# Changes to a minibinder against a bacterial DUF1801 domain-containing protein

Target sequence: MAGSIEDYHADFADGERAICALLAETVEEHLPEAEAKVWHGHPVWFFDGNPTVGYSKQTRGIRLMFWSGAGFDEPRLNVPGRKFKDASIFYKSADEVDLSELERRLEKSRHIAWDYKNIVKRKGVLKRLTATTGES

Starting binder: SEREFKEAILDSLADFAKKLVEKGYLPVKPLLDILKKYKKSGDYTFDDLYNVYKQILKIVLEKKVETVDYGDYFIMFQGVGQDLDELQ

Predicted starting complex, target first:
């Protein structure tokens, strides 16, 4: 876990810190290739500069958000985004983190992605990424 | 269009700033006023909006704002692939 990510939740209440630690450890275990950093004030993991998954402390608890989660067909990932393909879930205790759901969603995030990295270049058009092979 | 995309971003940013001011985070008020001027004039770039966003985000983090849900707001600007340290 990147030190800046651990620093993000270091002074949270014990329950909140436990949620964050569990999420970060699970993300790092299942997405070891992803680059991790604190980005716009909270932990985010990236594939090739494309934001993929992150979490933040918010009024409703610890929000775990997948940038492309609306495409996962995951009914319990149940806080959909407003204008993009993101979807989120809130946790108020570590007991609420279902590891099998989290692991399944992390695996889906490796293969189901929209191109947030280039959204400004494409003038607001959010393009679905296809499985890359470098072949046309 | 690019203009419509920028306007959607501006409207969302202004709504967030307005909610913060309504909740008593008065240092955001000058930033809201700037966004209103951009809306009226139409004379602004995406970089102008991102700069205002960074200033609002700095206030949010410094004040540990917990009374307004800002998660949807992060996704709007996180699409530009920038962070606070990389924009200076």
């Amino acid at each position: 876990m990147a030190g800046s990510i651990e620093d993000y939740h270091a002074d949270f209440a014990d329950g909140e810190r436990a949620i964050c630690a569990l999420l970060a450890e699970t993300v790092e275990e299942h997405l070891p290739e992803a680059e991790a950093k604190v980005w716009h004030g909270h932990p985010v993991w990236f594939f090739d500069g494309n934001p993929t998954v992150g979490y933040s402390k918010q009024t409703r608890g610890i929000r775990l958000m997948f940038w492309s989660g609306a495409g996962f067909d995951e009914p319990r990932l149940n806080v959909p985004g407003r204008k993009f393909k993101d979807a989120s879930i809130f946790y108020k205790s570590a007991d609420e983190v279902d590891l099998s759901e989290l692991e399944r969603r992390l695996e889906k995030s490796r293969h189901i992605a929209w191109d947030y990295k280039n959204i400004v270049k494409r003038k607001g058009v959010l393009k679905r990424l296809t499985a890359t092979t470098g072949e046309s | 269009s690019e203009r419509e995309f920028k306007e959607a971003i501006l409207d969302s940013l202004a709504d967030f700033a307005k909610k913060l001011v309504e909740k008593g985070y008065l240092p955001v008020k000058p930033l809201l006023d700037i966004l209103k001027k951009y809306k009226k004039s139409g004379d602004y770039t995406f970089d102008d909006l991102y700069n205002v966003y960074k200033q609002i985000l700095k206030i949010v983090l410094e004040k540990k704002v917990e009374t307004v849900d800002y998660g949807d707001y992060f996704i709007m600007f996180q699409g530009v692939g920038q962070d606070l340290d990389e924009l200076q």

All structures and binding effects here are model predictions, and experiments might show something different.

## Trial 1: F74Y

Binder F74, in helix 4, packs against target H42. Tyrosine here is predicted to strengthen binding. Y74 keeps the packing and adds a hydrogen bond to H42, probably the source of the gain, since histidine offers both a flat ring and polar nitrogens. The pose also shifts, bringing binder I9 onto target F84 and binder M76 onto target I119. This design becomes the template, the best so far, on which further changes are made.

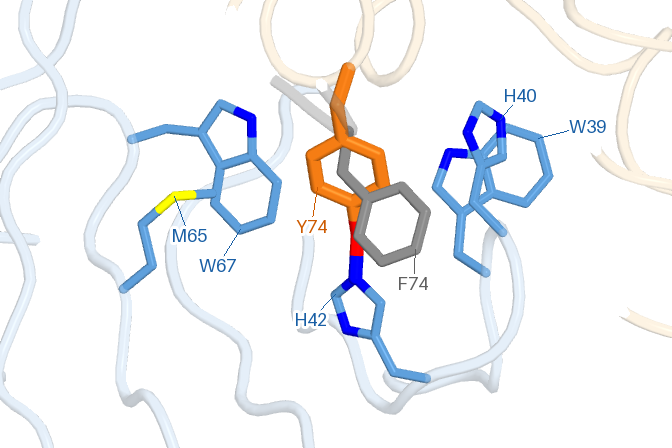
F74Y beside target W39, H40, H42, M65 and W67, with the old side chain gray, the new one orange and target residues blue. Here and below, any dashes link polar atoms that lie close in one sampled model; the description keeps to bonds found in a majority of the models.

## Trial 2: Y53K

In helix 3, binder Y53 rests against target H40 and hydrogen-bonds to it. Lysine comes out far behind in the prediction. The model cannot place this binder with confidence, so its contacts are uncertain. A flexible, charged chain is probably a poor substitute for a ring that both covers and bonds to the histidine.

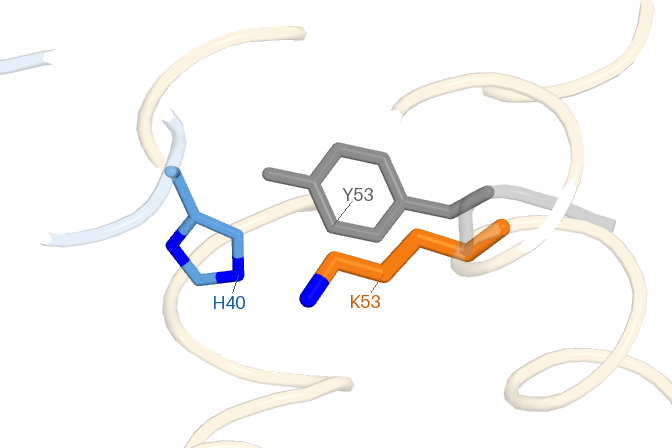
Y53K with target H40.

## Trial 3: Y70F

Binder Y70, a loop residue, lies against target H42. Removing its hydroxyl is predicted to be tolerated. F70 keeps the packing, although binder D69 loses a hydrogen bond to the target T59 backbone. In this pose the ring seems sufficient. The template keeps tyrosine.

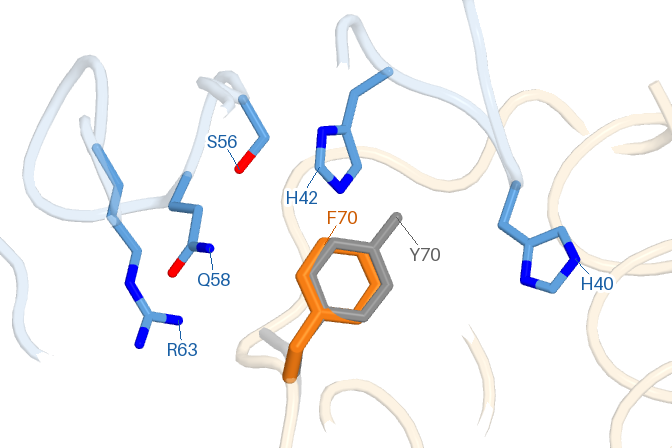
Y70F among target H40, H42, S56, Q58 and R63.

## Trial 4: T67H

In the same loop, binder T67 packs against target Q58 and T59. Histidine leaves predicted binding about level. H67 only grazes target K57 and T59, while binder Q78 gains packing on target W39. Either the threonine contacts matter little or the new one offsets them. T67 stays.

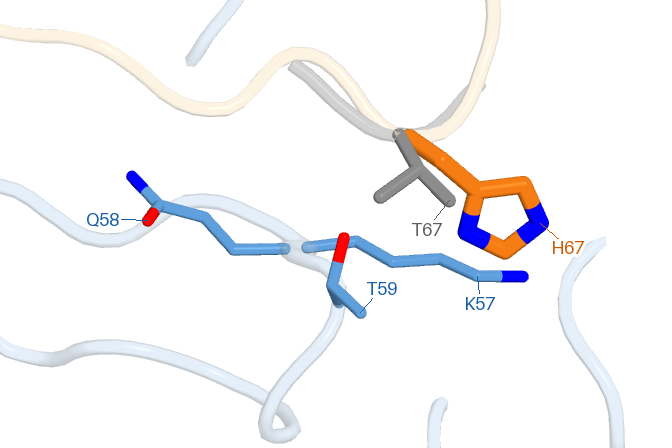
T67H near target K57, Q58 and T59.

## Trial 5: D85T

Binder D85, late in helix 4, forms a salt bridge with target K37 and touches target W39. The model finds threonine about as likely to bind. T85 makes no lasting contact, so the salt bridge appears dispensable, as charge pairs exposed to water often are. The template is unchanged.

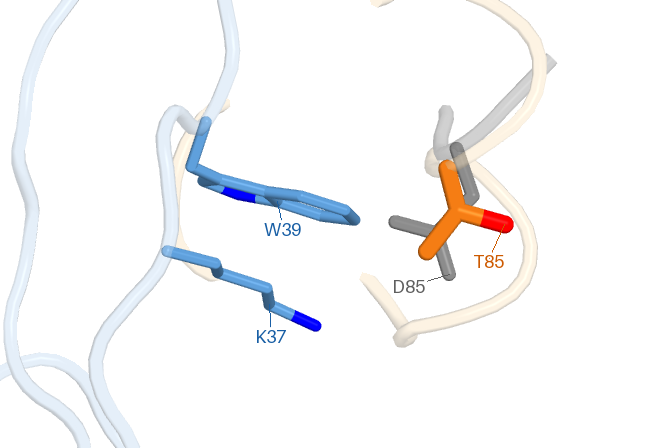
D85T with target K37 and W39.

## Trial 6: G79A

Binder G79, in helix 4, brushes target P51, Y116 and K117. The alanine variant is predicted to bind more weakly and is set aside. A79 lightly meets target Y116, I119 and V120, and the pose shifts, taking binder F5 and I9 off target F84. Even a methyl group may keep the helix from sitting as before.

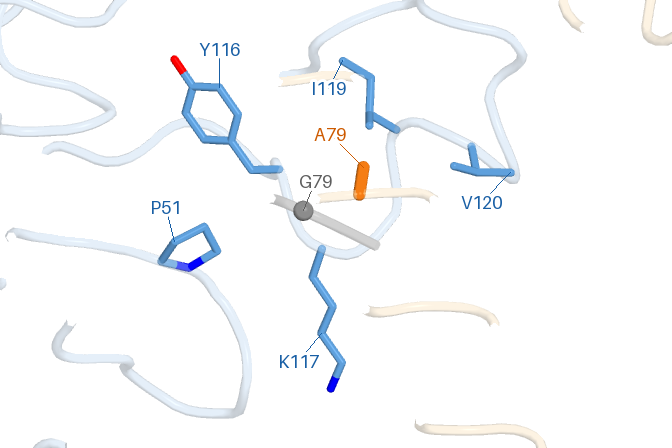
G79A among target P51, Y116, K117, I119 and V120.

## Trial 7: G79Y

The same glycine, with its faint contacts to target P51, Y116 and K117, now becomes tyrosine. This is predicted to weaken binding. Y79 packs against target W67, F84 and Y116, but binder I9 leaves target F84, binder M76 leaves target I119, and the binder Q78 backbone loses its hydrogen bond to target W39. Small and large side chains both seem to disturb neighbouring contacts, so glycine stays.

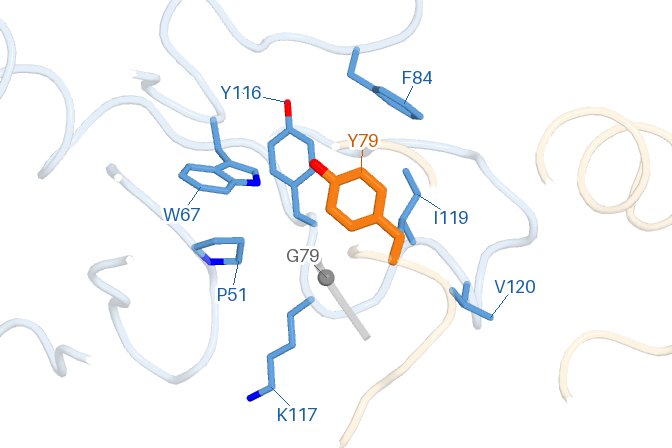
G79Y among target P51, W67, F84, Y116, K117, I119 and V120.

## Trial 8: V80A

Next along helix 4, binder V80 packs against target V120. Alanine comes out far ahead in the prediction. A80 only skims target Y116, K117, I119 and V120. Farther away, binder Y70 gains a hydrogen bond to target S56 and packs on target Q58 and R63, while binder T67 and D69 lose contacts with target T59. Alanine suits helices better than branched valine, and its smaller size may let the binder settle more closely. V80A joins the template.

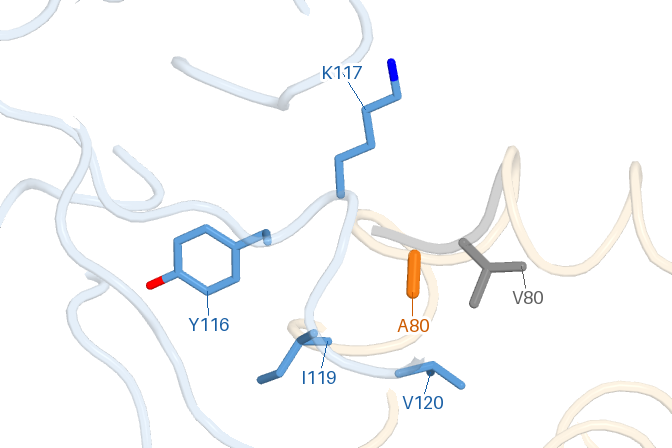
V80A beside target Y116, K117, I119 and V120.

## Trial 9: F5Y

Binder F5, in helix 1, nestles against target F84, I119 and G124. Tyrosine is predicted to be highly damaging. Y5 loses those contacts and merely grazes target K83. The likely reason is that this largely nonpolar patch has no good partner for a hydroxyl. F5 is retained.

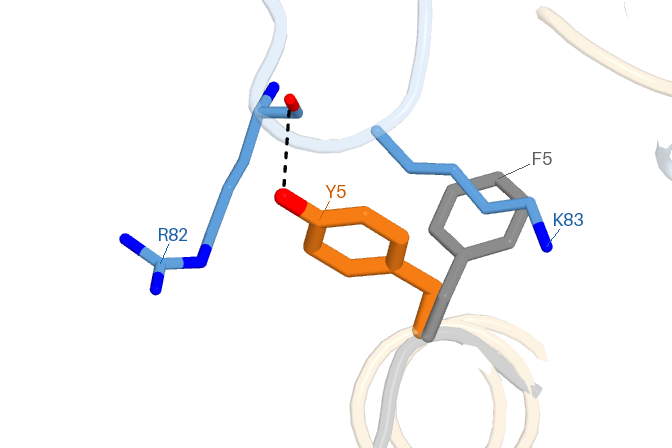
F5Y near target R82 and K83, with the old binder laid onto the new pose.

## Trial 10: L57D

Binder L57, in helix 3, packs against target H40. With aspartate, the design is less likely to bind, by the model, and is dropped. D57 still touches H40, but binder Y53 loses its hydrogen bond to that residue, and binder Y70 loses target S56 and R63. A short, charged side chain may cover the histidine poorly and disturb its pairing with Y53.

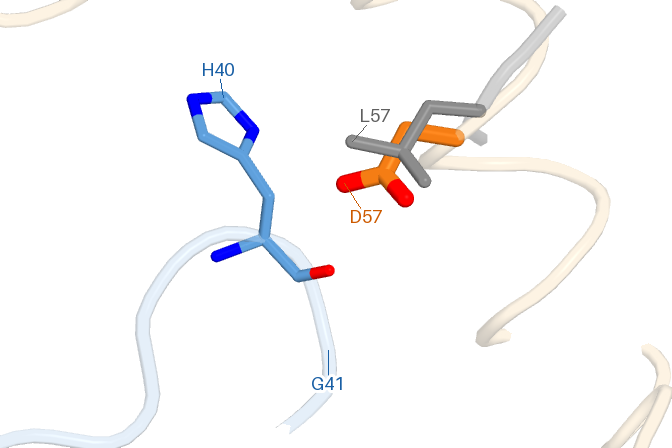
L57D with target H40 and G41.

## Trial 11: Y70F

In the current template, binder Y70 hydrogen-bonds to target S56 and Q58 and packs on target Q58 and R63. Phenylalanine is predicted to bind much more weakly. F70 keeps only the Q58 packing, and binder F5 leaves target F84 and I119. The change was neutral in trial 3, when the hydroxyl had no partner, so its value seems to depend on the pose. Tyrosine stays.

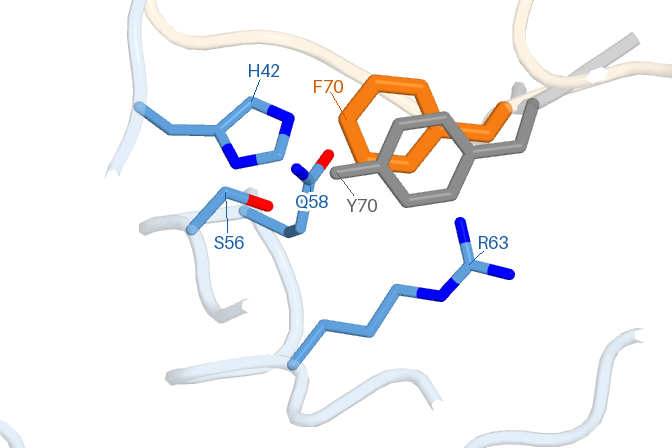
Y70F among target H42, S56, Q58 and R63.

## Trial 12: Q78M

Binder Q78, in helix 4, packs against target W39, H40 and W67, and hydrogen-bonds to W39 through both side chain and backbone. Methionine falls far behind in the prediction and is not kept. M78 preserves the packing but loses the hydrogen bonds, and the binder I75 backbone loses its bond to target W67. Despite its aromatic walls, this site apparently needs a polar amide.

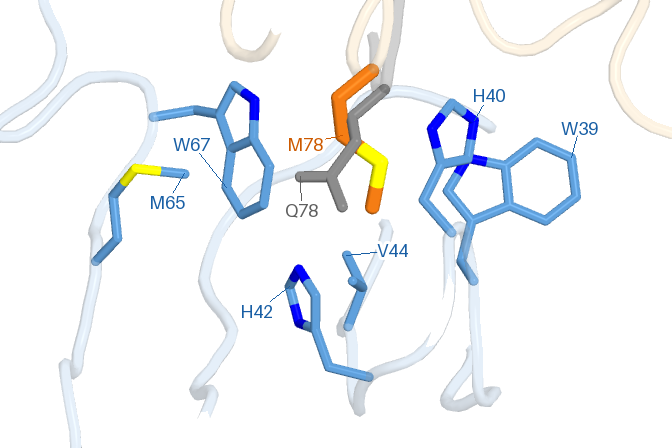
Q78M among target W39, H40, H42, V44, M65 and W67.

## Trial 13: L57H

Binder L57, lying against target H40, now becomes histidine. Predicted binding hardly moves, and the template keeps leucine. H57 maintains the packing and adds a hydrogen bond to the H40 backbone. Binder Y70 loses target S56 and R63, as with aspartate, so that loss alone is unlikely to explain trial 10. Position 57 seems to accept a bulky, mostly uncharged side chain more readily than an acid.

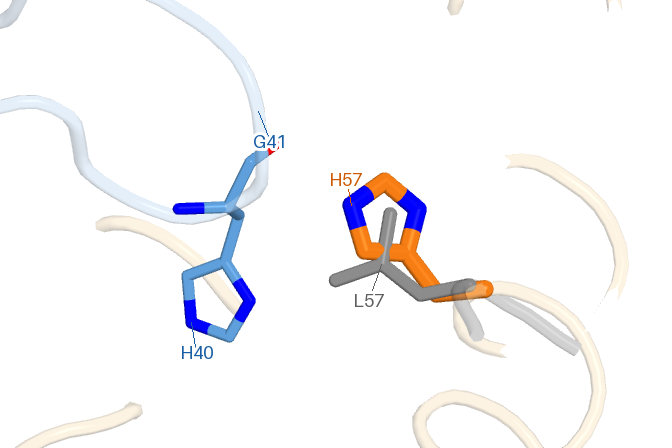
L57H with target H40 and G41.

## Trial 14: V68E

Binder V68, in the loop before helix 4, packs against target T59. Glutamate is predicted to be advantageous. E68 keeps that contact, binder Y74 gains a hydrogen bond to the target H40 backbone, and binder M76 leaves target V120. Negative charge may suit the nearby target K57, R60 and R63, but E68 forms no salt bridge, so the reason is uncertain. V68E enters the template.

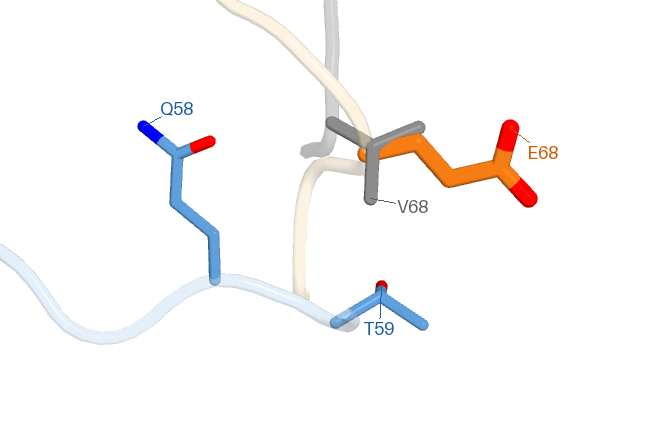
V68E beside target Q58 and T59.

## Trial 15: F77T

Binder F77, in helix 4, has only slight contact with target H40. Threonine is far less likely to bind, by the model, and is discarded. No reliable pose emerges. So faint a contact cannot explain the loss; the ring may support the binder's own fold, and threonine is also less suited to a helix.

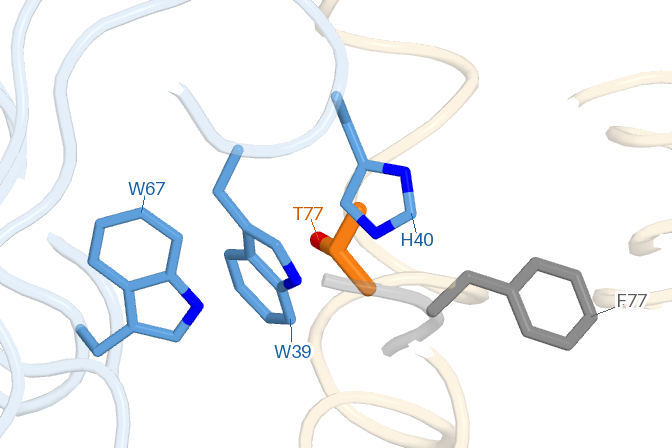
F77T near target W39, H40 and W67.

## Trial 16: I9L

In helix 1, binder I9 packs against target F84. Leucine is predicted to weaken binding greatly. L9 holds no stable target contact, and hydrogen bonds from binder Y70, Y74 and Q82 to target R82, H40 and G49, respectively, disappear. The two side chains are equal in size, so the position of the branch probably governs the fit. I9 remains.

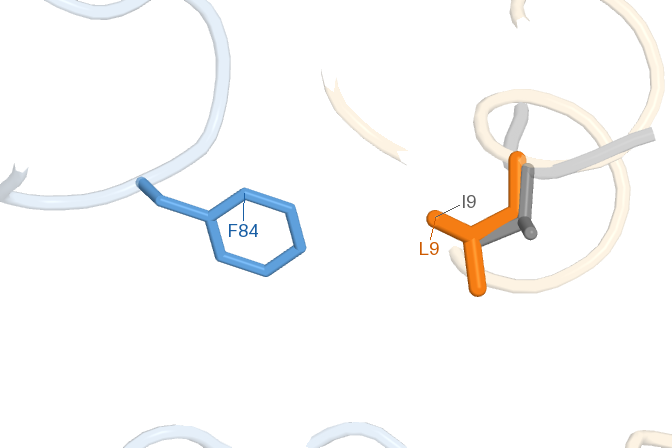
I9L with target F84.

## Trial 17: K36L

Binder K36, in helix 2, makes no persistent contact with the target. Leucine comes out far behind in the prediction, so lysine stays. L36 is also out of contact, yet binder F5 leaves target K83 and I119, and binder I9 leaves target F84. Direct contacts at position 36 offer no explanation; an effect on the binder's fold is possible.

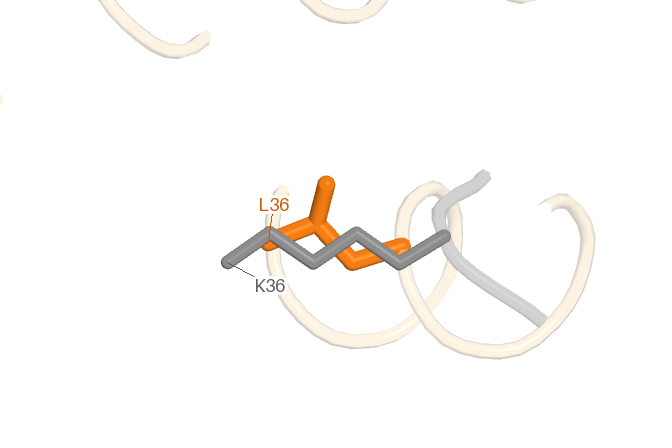
K36L, with no target residue close enough to be drawn.

## Trial 18: D72P

Binder D72, early in helix 4, packs against target R82 and F84. Proline is predicted to be severely damaging and is not adopted. The complex has no dependable pose. Proline removes a negative charge beside an arginine and constrains the backbone, and either could be responsible.

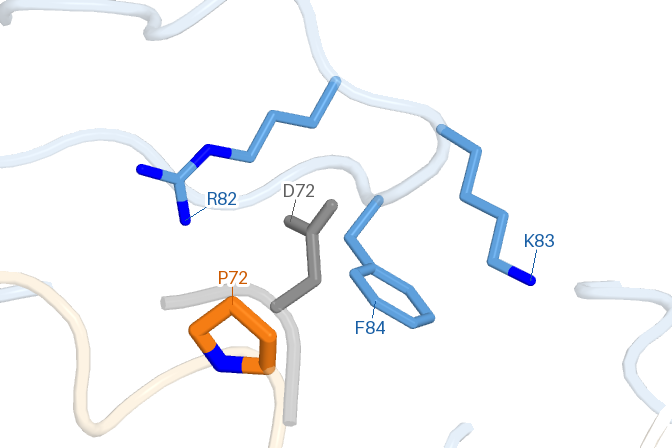
D72P near target R82, K83 and F84.

## The final design

The best design is that of trial 14, carrying V68E, F74Y and V80A. It comes out far ahead of the starting binder in the prediction, with a confidently modelled interface.

Final sequence: SEREFKEAILDSLADFAKKLVEKGYLPVKPLLDILKKYKKSGDYTFDDLYNVYKQILKIVLEKKVETEDYGDYYIMFQGAGQDLDELQ

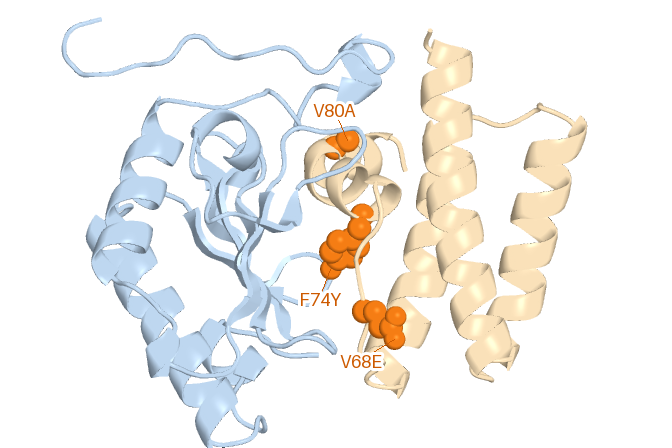
The final complex, with the target pale blue, the binder pale orange and the side chains that differ from the start as orange spheres.

## What this target wants from a binder

Around target W39, H40 and H42, the predictions favor side chains that both pack and hydrogen-bond: binder Y53, Y74 and Q78. Binder position 57 takes leucine or histidine, but is worse with aspartate.

At target F84 and I119, they favor closely fitted nonpolar residues, binder F5 and I9, where even an added hydroxyl or a moved branch is costly. Binder I75 and M76 also pack here, though neither is varied. Where helix 4 passes target Y116 to V120, small residues do best: glycine at binder position 79 and alanine at 80.

In the binder's loop, the model prefers glutamate at 68 and, once A80 is present, tyrosine at 70. Binder E66 and D69 form salt bridges with target K57, R63 and R82, although their importance is untested. Binder positions 67 and 85 tolerate the changes tried.

The predictions argue against proline at binder position 72, and against assuming that a residue with little target contact is free to change, as binder F77 and K36 show.